Mutating a nanobody against an Ig-like domain-containing protein

The starting design is a nanobody whose three binding loops (CDRs) and part of its framework lie against the strands and loops of an Ig-like domain-containing protein from Laurasiatheria. All structures and binding outcomes here are computed, not measured.

Target: AGIRLTRPSLPALCLSRALHAQHGVLPRPSIWAEPGPVIPWGQPVNIVCQGPAESATFRLEKKGTSSYKDEENPGQETQARFTIAKVDEDTAGLYHCRYHTYASWSEPSEDLKLEVTGEDR

Starting nanobody: QVQLVESGGGLVQAGGSLTLSCVASGRTDDIYITGWFRQAPGKEREFVAAIRWSSGRTNYADSVKGRFTISRDDAKNTVYLQMNSLKPEETAVYYCAAIARSPSHPSGGEYDYWGQGTQVTVSS

Modelled complex:
Amino acid sequence: AGIRLTRPSLPALCLSRALHAQHGVLPRPSIWAEPGPVIPWGQPVNIVCQGPAESATFRLEKKGTSSYKDEENPGQETQARFTIAKVDEDTAGLYHCRYHTYASWSEPSEDLKLEVTGEDR
Amino acid sequence: QVQLVESGGGLVQAGGSLTLSCVASGRTDDIYITGWFRQAPGKEREFVAAIRWSSGRTNYADSVKGRFTISRDDAKNTVYLQMNSLKPEETAVYYCAAIARSPSHPSGGEYDYWGQGTQVTVSS
Repeated sequence: AGIRLTRPSLPALCLSRALHAQHGVLPRPSIWAEPGPVIPWGQPVNIVCQGPAESATFRLEKKGTSSYKDEENPGQETQARFTIAKVDEDTAGLYHCRYHTYASWSEPSEDLKLEVTGEDR
Repeated sequence: QVQLVESGGGLVQAGGSLTLSCVASGRTDDIYITGWFRQAPGKEREFVAAIRWSSGRTNYADSVKGRFTISRDDAKNTVYLQMNSLKPEETAVYYCAAIARSPSHPSGGEYDYWGQGTQVTVSS
């Protein structure tokens, strides 16, 4: 969800987000699926985590599991793409992501619900 | 399994300069990020600067940008914090800390390794 600041300034939203991140309250990243959150069985999906350019690492977590995937940010990218080459029955579920600036981890994103359709084998 | 030792703290006049050193030993090939933090009496610890060992990329707290520089000497496993134009409010204990890679956290996890701290006192 976006933060609506009623008082705009040069680029008030971006500047305020960066300042809050460095003051120990890091804005939540965004998360989504490409091409979308409902994927036919056996097809690929990218889960995208979007956060600030100063992120060192993006982390994708699946709810109900203890496993996660990390993507190091090689430069000043604002997005990490986590590819699932062939979705299956274990792909469905709720996902969220976090980012680490060089100081701390962010709060998790909103949940992304992935659904898998079609053949179940 | 990573040990960190800070040095270089001391008394300096406002507007002066000081260089801190953080020497890493042990499993230094596992180090992902080394950072500097500081804690003034009665205040929470705050981030100052960090450097990623593989790339040399750096990040700075806004309060120190343009005045502090973090760097690393690969040959000595040492991270430096050059502090210029010091202000009295920067009086604090400065800590070196590291995030290390592991099989379960190949891109590192948390700042799990901390030095003992070195006192920096900036007089007015």

Residues are numbered sequentially along each chain, not by an antibody scheme. Binder I33, F47, A50, N59 and Y111 gather around target Y102. Binder Y32 and R52 hydrogen-bond to the backbone of target A56. In CDR3, R101 forms a salt bridge with target E72, while other residues reach target Y68, D70 and W105. Every mutation is in the binder, and each mutant is built on and compared with the running best, initially this design.

1. I99D changes a CDR3 isoleucine that only grazes target H100. Upon this mutation, the complex is predicted to form less readily. No reliable binding arrangement emerges, perhaps because a charge is costly to bury here. The starting design stays.

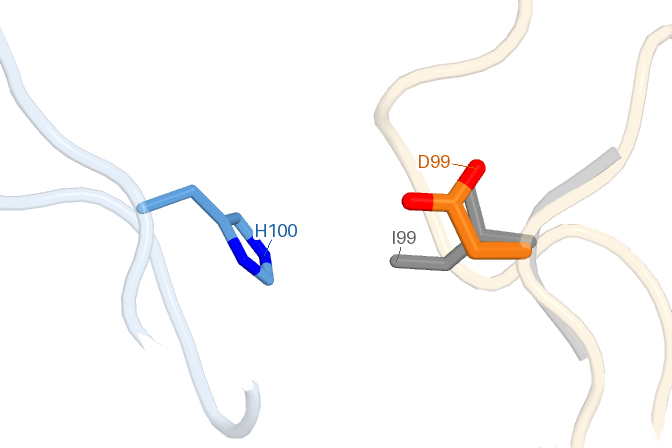
I99D near target H100, with the old side chain gray, the new one orange and target residues blue. In every panel, a dashed line is a polar contact in that particular model; the description keeps to bonds found in a majority of the models.

2. S107D replaces a CDR3 serine resting against target D70 and E72. With it, the modelled complex seems far more loosely bound. The binder cannot be placed with confidence, and repulsion between the new aspartate and those acids is a likely cause. S107 is kept.

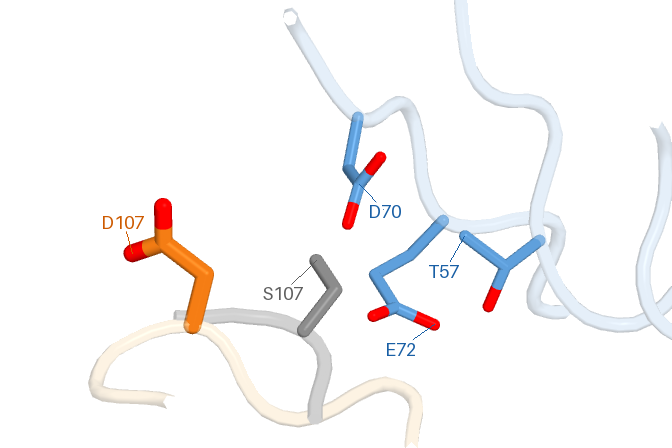
S107D with target T57, D70 and E72.

3. Y32L and I33L in CDR1 come with P106G in CDR3. Y32 hydrogen-bonds to target T57 and the A56 backbone and leans on E72; I33 meets target Y102, and P106 brushes target E72. If these mutations were made, predicted binding would be severely compromised. No dependable structure results, so the cause cannot be singled out, and the set is dropped.

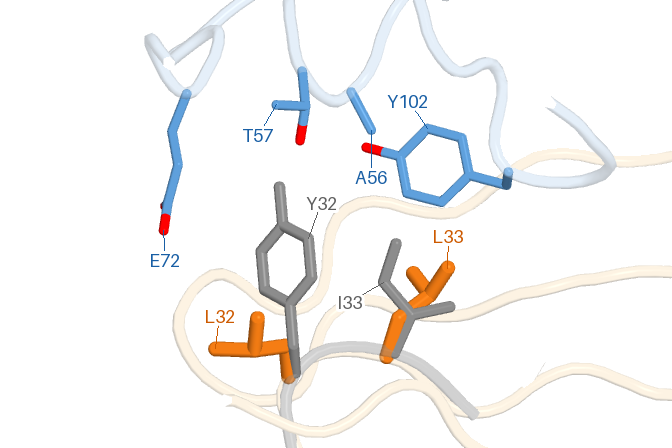
Y32L and I33L with target A56, T57, E72 and Y102.

4. H105F alters a CDR3 histidine that lies against target Y68 and hydrogen-bonds to it. Upon this swap, the complex is expected to form much less readily, and its geometry becomes uncertain. Phenylalanine keeps a ring but cannot make the hydrogen bond, which may matter in this arrangement. H105 stays.

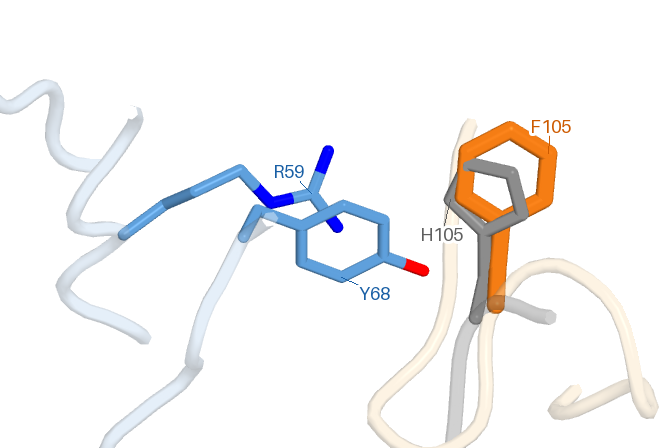
H105F with target R59 and Y68.

5. R52L in CDR2 joins I99L and G109P in CDR3. R52 hydrogen-bonds to target Y102 and the backbone of A56 and N73, I99 grazes target H100, and the G109 backbone bonds to target W105. With these mutations, the modelled complex seems more tightly bound, making this the running best. The binder shifts: L99 nestles against target H100 and W105, P109 bonds to target W105 backbone to backbone, and L52 makes only light contact. Binder S54 and R57 gain hydrogen bonds to target E72 and the S55 backbone, respectively, while the H105 bond to target Y68 disappears. Fuller packing and a loop stiffened by proline may both help, but their shares are unknown.

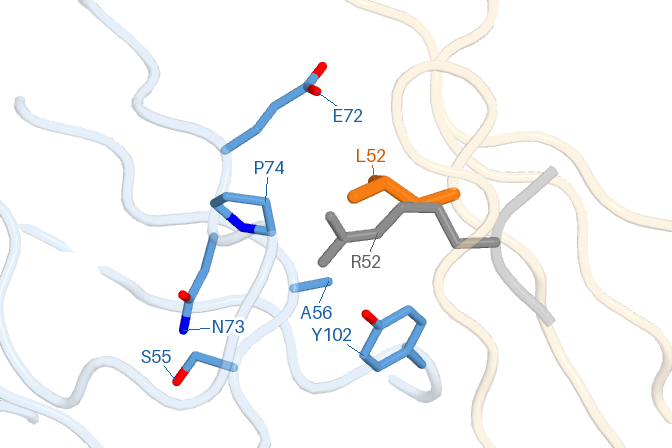
R52L with target A56, E72, N73 and Y102.

6. Y32D, A50L and L99F touch all three CDRs. Y32 now rests on target T57 and hydrogen-bonds to D70, A50 meets target Y102, and L99 meets target H100 and W105. If these were made, predicted binding would suffer greatly. No trustworthy placement is found; an acid near target D70 and crowding by the larger side chains are both plausible causes. None is kept.

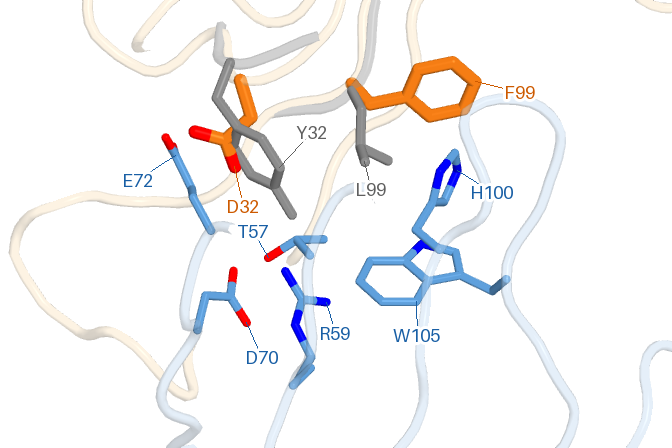
Y32D and L99F with target T57, D70, H100 and W105.

7. Y32L alone replaces the tyrosine contacting target T57 and D70. Upon this mutation, the complex is predicted to form more readily, and it becomes the running best. L32 lies against target D70 and E72, though binder Y111 loses touch with target A103. A compact side chain may fit this spot better than a ring. Mutant 3 also carried Y32L, so accompanying mutations and background evidently matter.

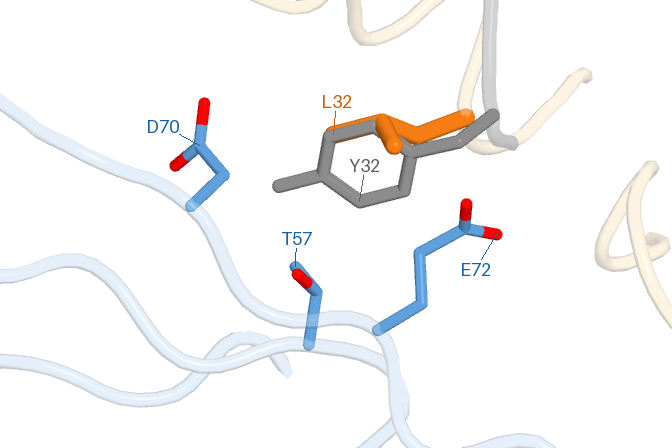
Y32L with target T57, D70 and E72.

8. L32W is paired with R57S in CDR2. L32 contacts target D70 and E72, while R57 lies on target Y102 and hydrogen-bonds to it and to the backbone of A53, S55, N73 and G75. With this pair, the modelled complex seems much more loosely bound. W32 reaches further, to target T57 and W105, and hydrogen-bonds to E72, but S57 hardly meets the target, and binder A100 loses its backbone bond to target R59. Either added bulk or lost contact could be responsible, and both mutations are discarded.

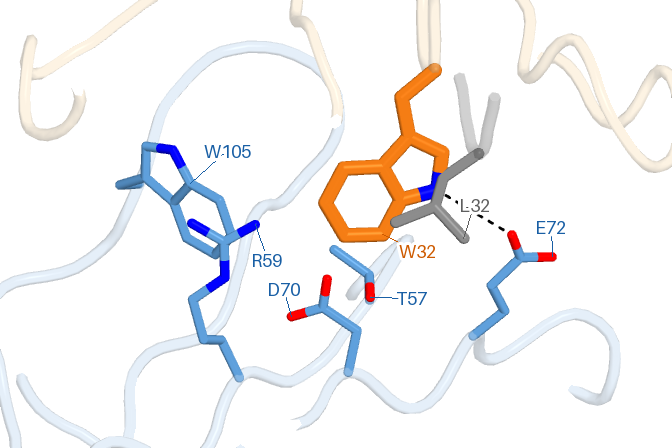
L32W with target T57, D70, E72 and W105.

9. R101Y replaces the CDR3 arginine that pairs with target E72. If it were made, predicted binding would be badly compromised. Y101 merely skims target D70, the binder moves, and the A100 bond to target R59 goes. This acidic patch probably needs the positive charge, so R101 stays.

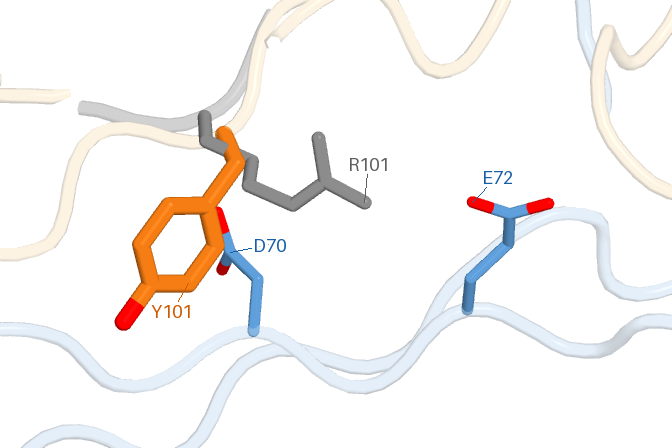
R101Y with target D70 and E72.

10. L99I restores isoleucine where leucine meets target H100 and W105. Upon this reversal, the complex is expected to form less readily. I99 touches the same residues, so the contacts do not explain the drop; branching closer to the backbone may fit less comfortably. L99 is retained.

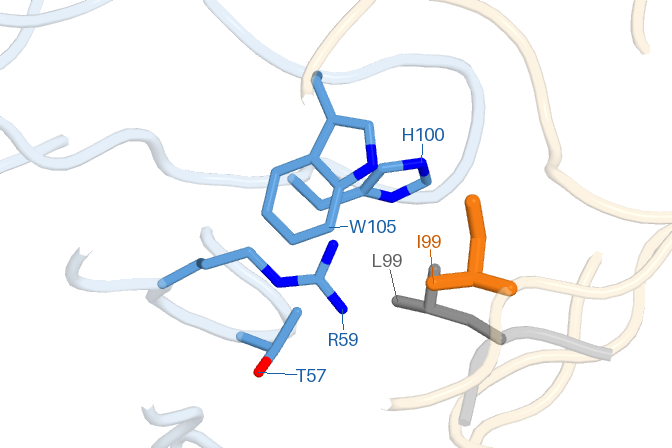
L99I with target H100 and W105.

11. I33V in CDR1 accompanies P103K and Y111F in CDR3. I33 meets target H100, P103 meets target Y68, and Y111 lies against target H100 and Y102, hydrogen-bonding to the latter's backbone. With these mutations, the modelled complex seems far looser. The binder shifts, V33 makes only faint contact, K103 finds no lasting partner, and F111 touches target Y102 and A103 without the hydrogen bond. These losses probably add up, and the set is dropped.

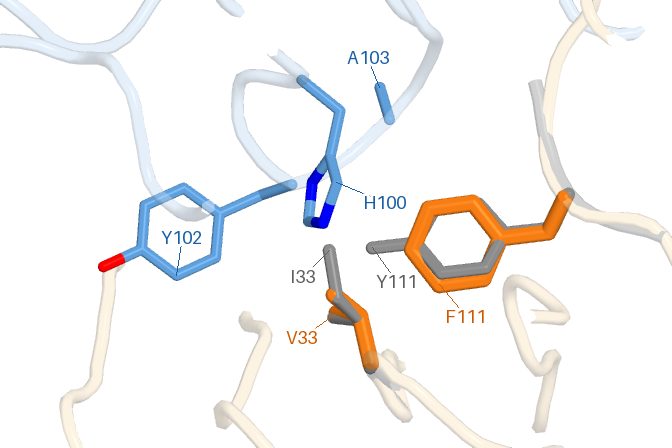
Y111F and I33V with target H100, Y102 and A103.

12. L99S and S102Y both alter CDR3, where L99 contacts target H100 and W105 and S102 brushes target Y68. If they were made, predicted binding would be greatly weakened. Neither new residue holds a steady contact, and the binder moves, losing the R101 salt bridge and the E110 backbone bond to target H100. Serine may be too small to brace the loop, though the tyrosine could also contribute. Neither is kept.

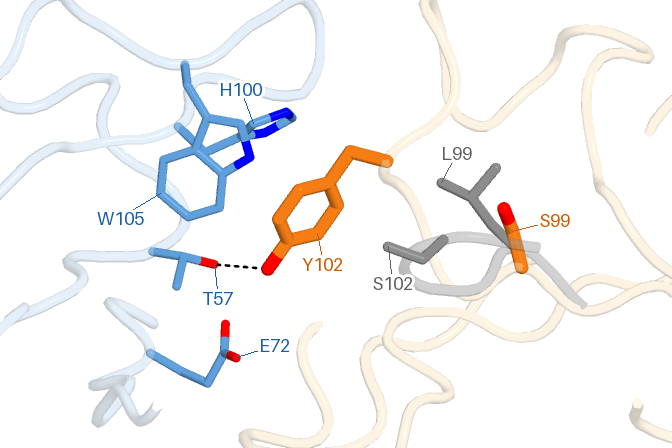
S102Y and L99S with target T57, E72, H100 and W105.

13. L32R and L99H replace the leucine beside target D70 and E72 and the one beside target H100 and W105. Upon these mutations, the complex is predicted to form far less readily, with no credible arrangement. Arginine might seem suited to the acids, but either polar replacement could spoil a close nonpolar fit. Both leucines stay.

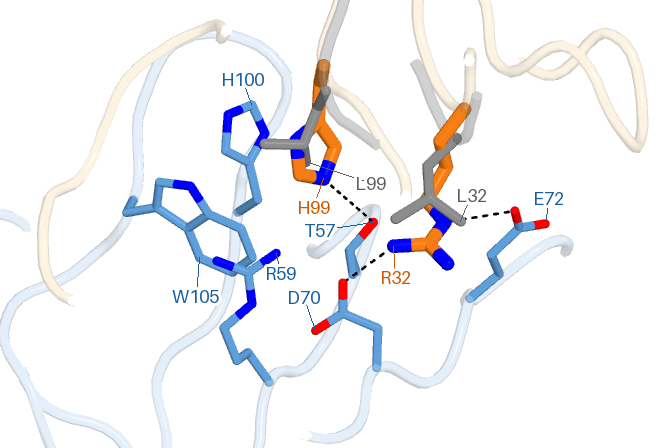
L32R and L99H with target D70, E72, H100 and W105.

14. L52R in CDR2 is combined with Y111T in CDR3. L52 lightly touches target A56, E72, N73 and Y102, and Y111 contacts target H100 and Y102. With this pair, the modelled complex seems much more loosely bound, and its structure is uncertain. Threonine probably cannot cover the tyrosine's surface, and arginine may no longer fit at 52. The running best is unchanged.

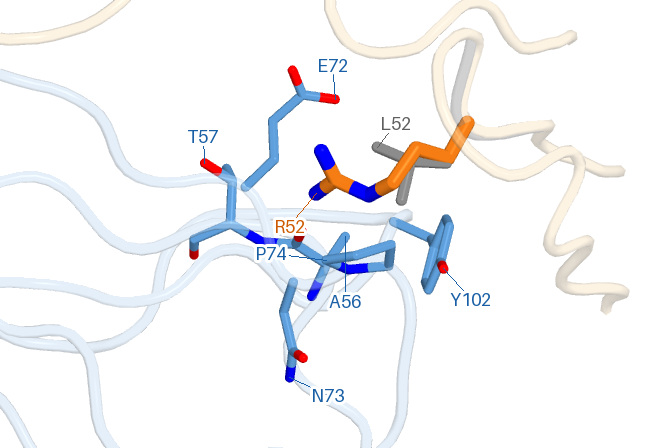
L52R with target A56, E72, N73 and Y102.

15. I33L in CDR1 comes with R57I in CDR2. I33 touches target H100, and R57 bonds to target Y102 and the backbone of A53, S55, N73 and G75. If these were made, predicted binding would be improved, so this becomes the running best. L33 spans target A56, H100 and Y102, and I57 sits on target P74. Binder L52 settles against target A56, and Y111 regains target A103. Nonpolar packing apparently outweighs the lost hydrogen bonds, though neither mutation can be credited alone.

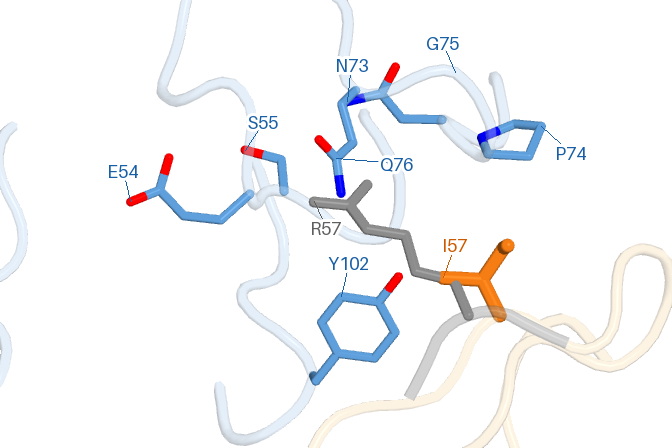
R57I with target S55, N73, P74, G75 and Y102.

16. P103L changes a CDR3 proline that now only grazes target Y68. Upon this mutation, the complex is predicted to form about as readily. L103 makes a backbone hydrogen bond to target Y68, perhaps offset by greater loop flexibility. The running best keeps P103.

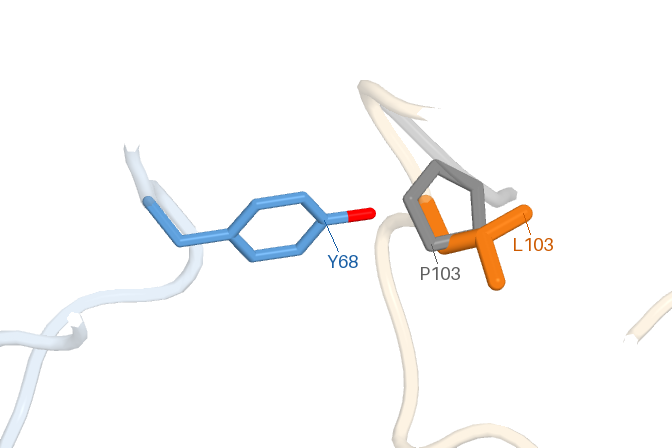
P103L with target Y68.

17. L99R replaces the leucine lying against target H100 and W105. With it, the modelled complex seems far more loosely bound, and the binder has no reliable placement. A long, charged side chain probably suits this site poorly, especially with target R59 nearby. L99 stays.

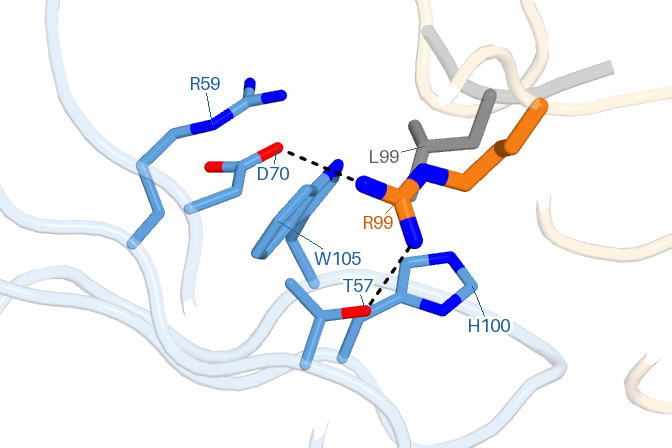
L99R with target R59, H100 and W105.

18. L33W enlarges the CDR1 residue that meets target A56, H100 and Y102. If it were made, predicted binding would be severely compromised. No convincing complex emerges, probably because tryptophan overfills the space. L33 stays.

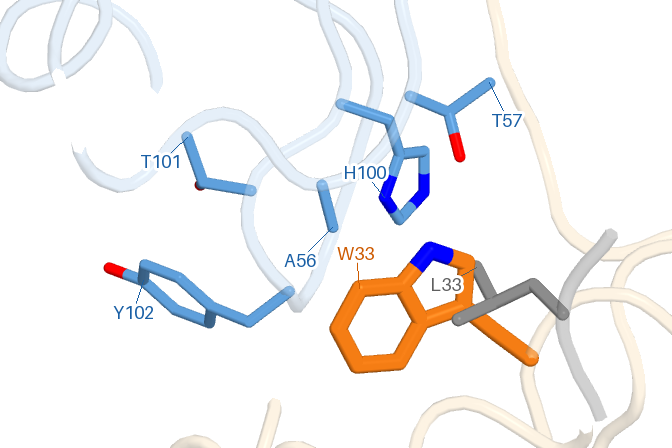
L33W with target A56, H100 and Y102.

The best design overall is mutant 15, carrying Y32L, I33L, R52L, R57I, I99L and G109P. Its interface is modelled with confidence, and it is predicted to bind far better than the start.

Final nanobody: QVQLVESGGGLVQAGGSLTLSCVASGRTDDILLTGWFRQAPGKEREFVAAILWSSGITNYADSVKGRFTISRDDAKNTVYLQMNSLKPEETAVYYCAALARSPSHPSGPEYDYWGQGTQVTVSS

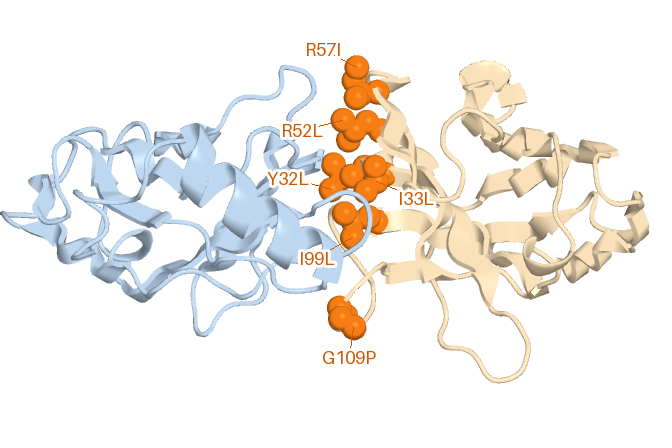
The final complex, with the target pale blue, the binder pale orange and side chains that differ from the start as orange spheres.

The predictions favor nonpolar and aromatic cover for target H100, Y102, A103 and W105, supplied by binder L33, F37, F47, A50, L99 and Y111. They favor leucine at 99 over isoleucine or a charge, and leucine over tyrosine at 32, beside target D70 and E72. L52 and I57 extend the packing to target A56 and P74, though both arrived alongside other mutations. The polar anchors are R101 and S54 at target E72, the Y111 bond to the target Y102 backbone, and backbone bonds from A100, P109 and E110 to target R59, W105 and H100, respectively. The predictions argue against tryptophan at 33, losing the charge at 101, and placing an acid beside target D70 and E72.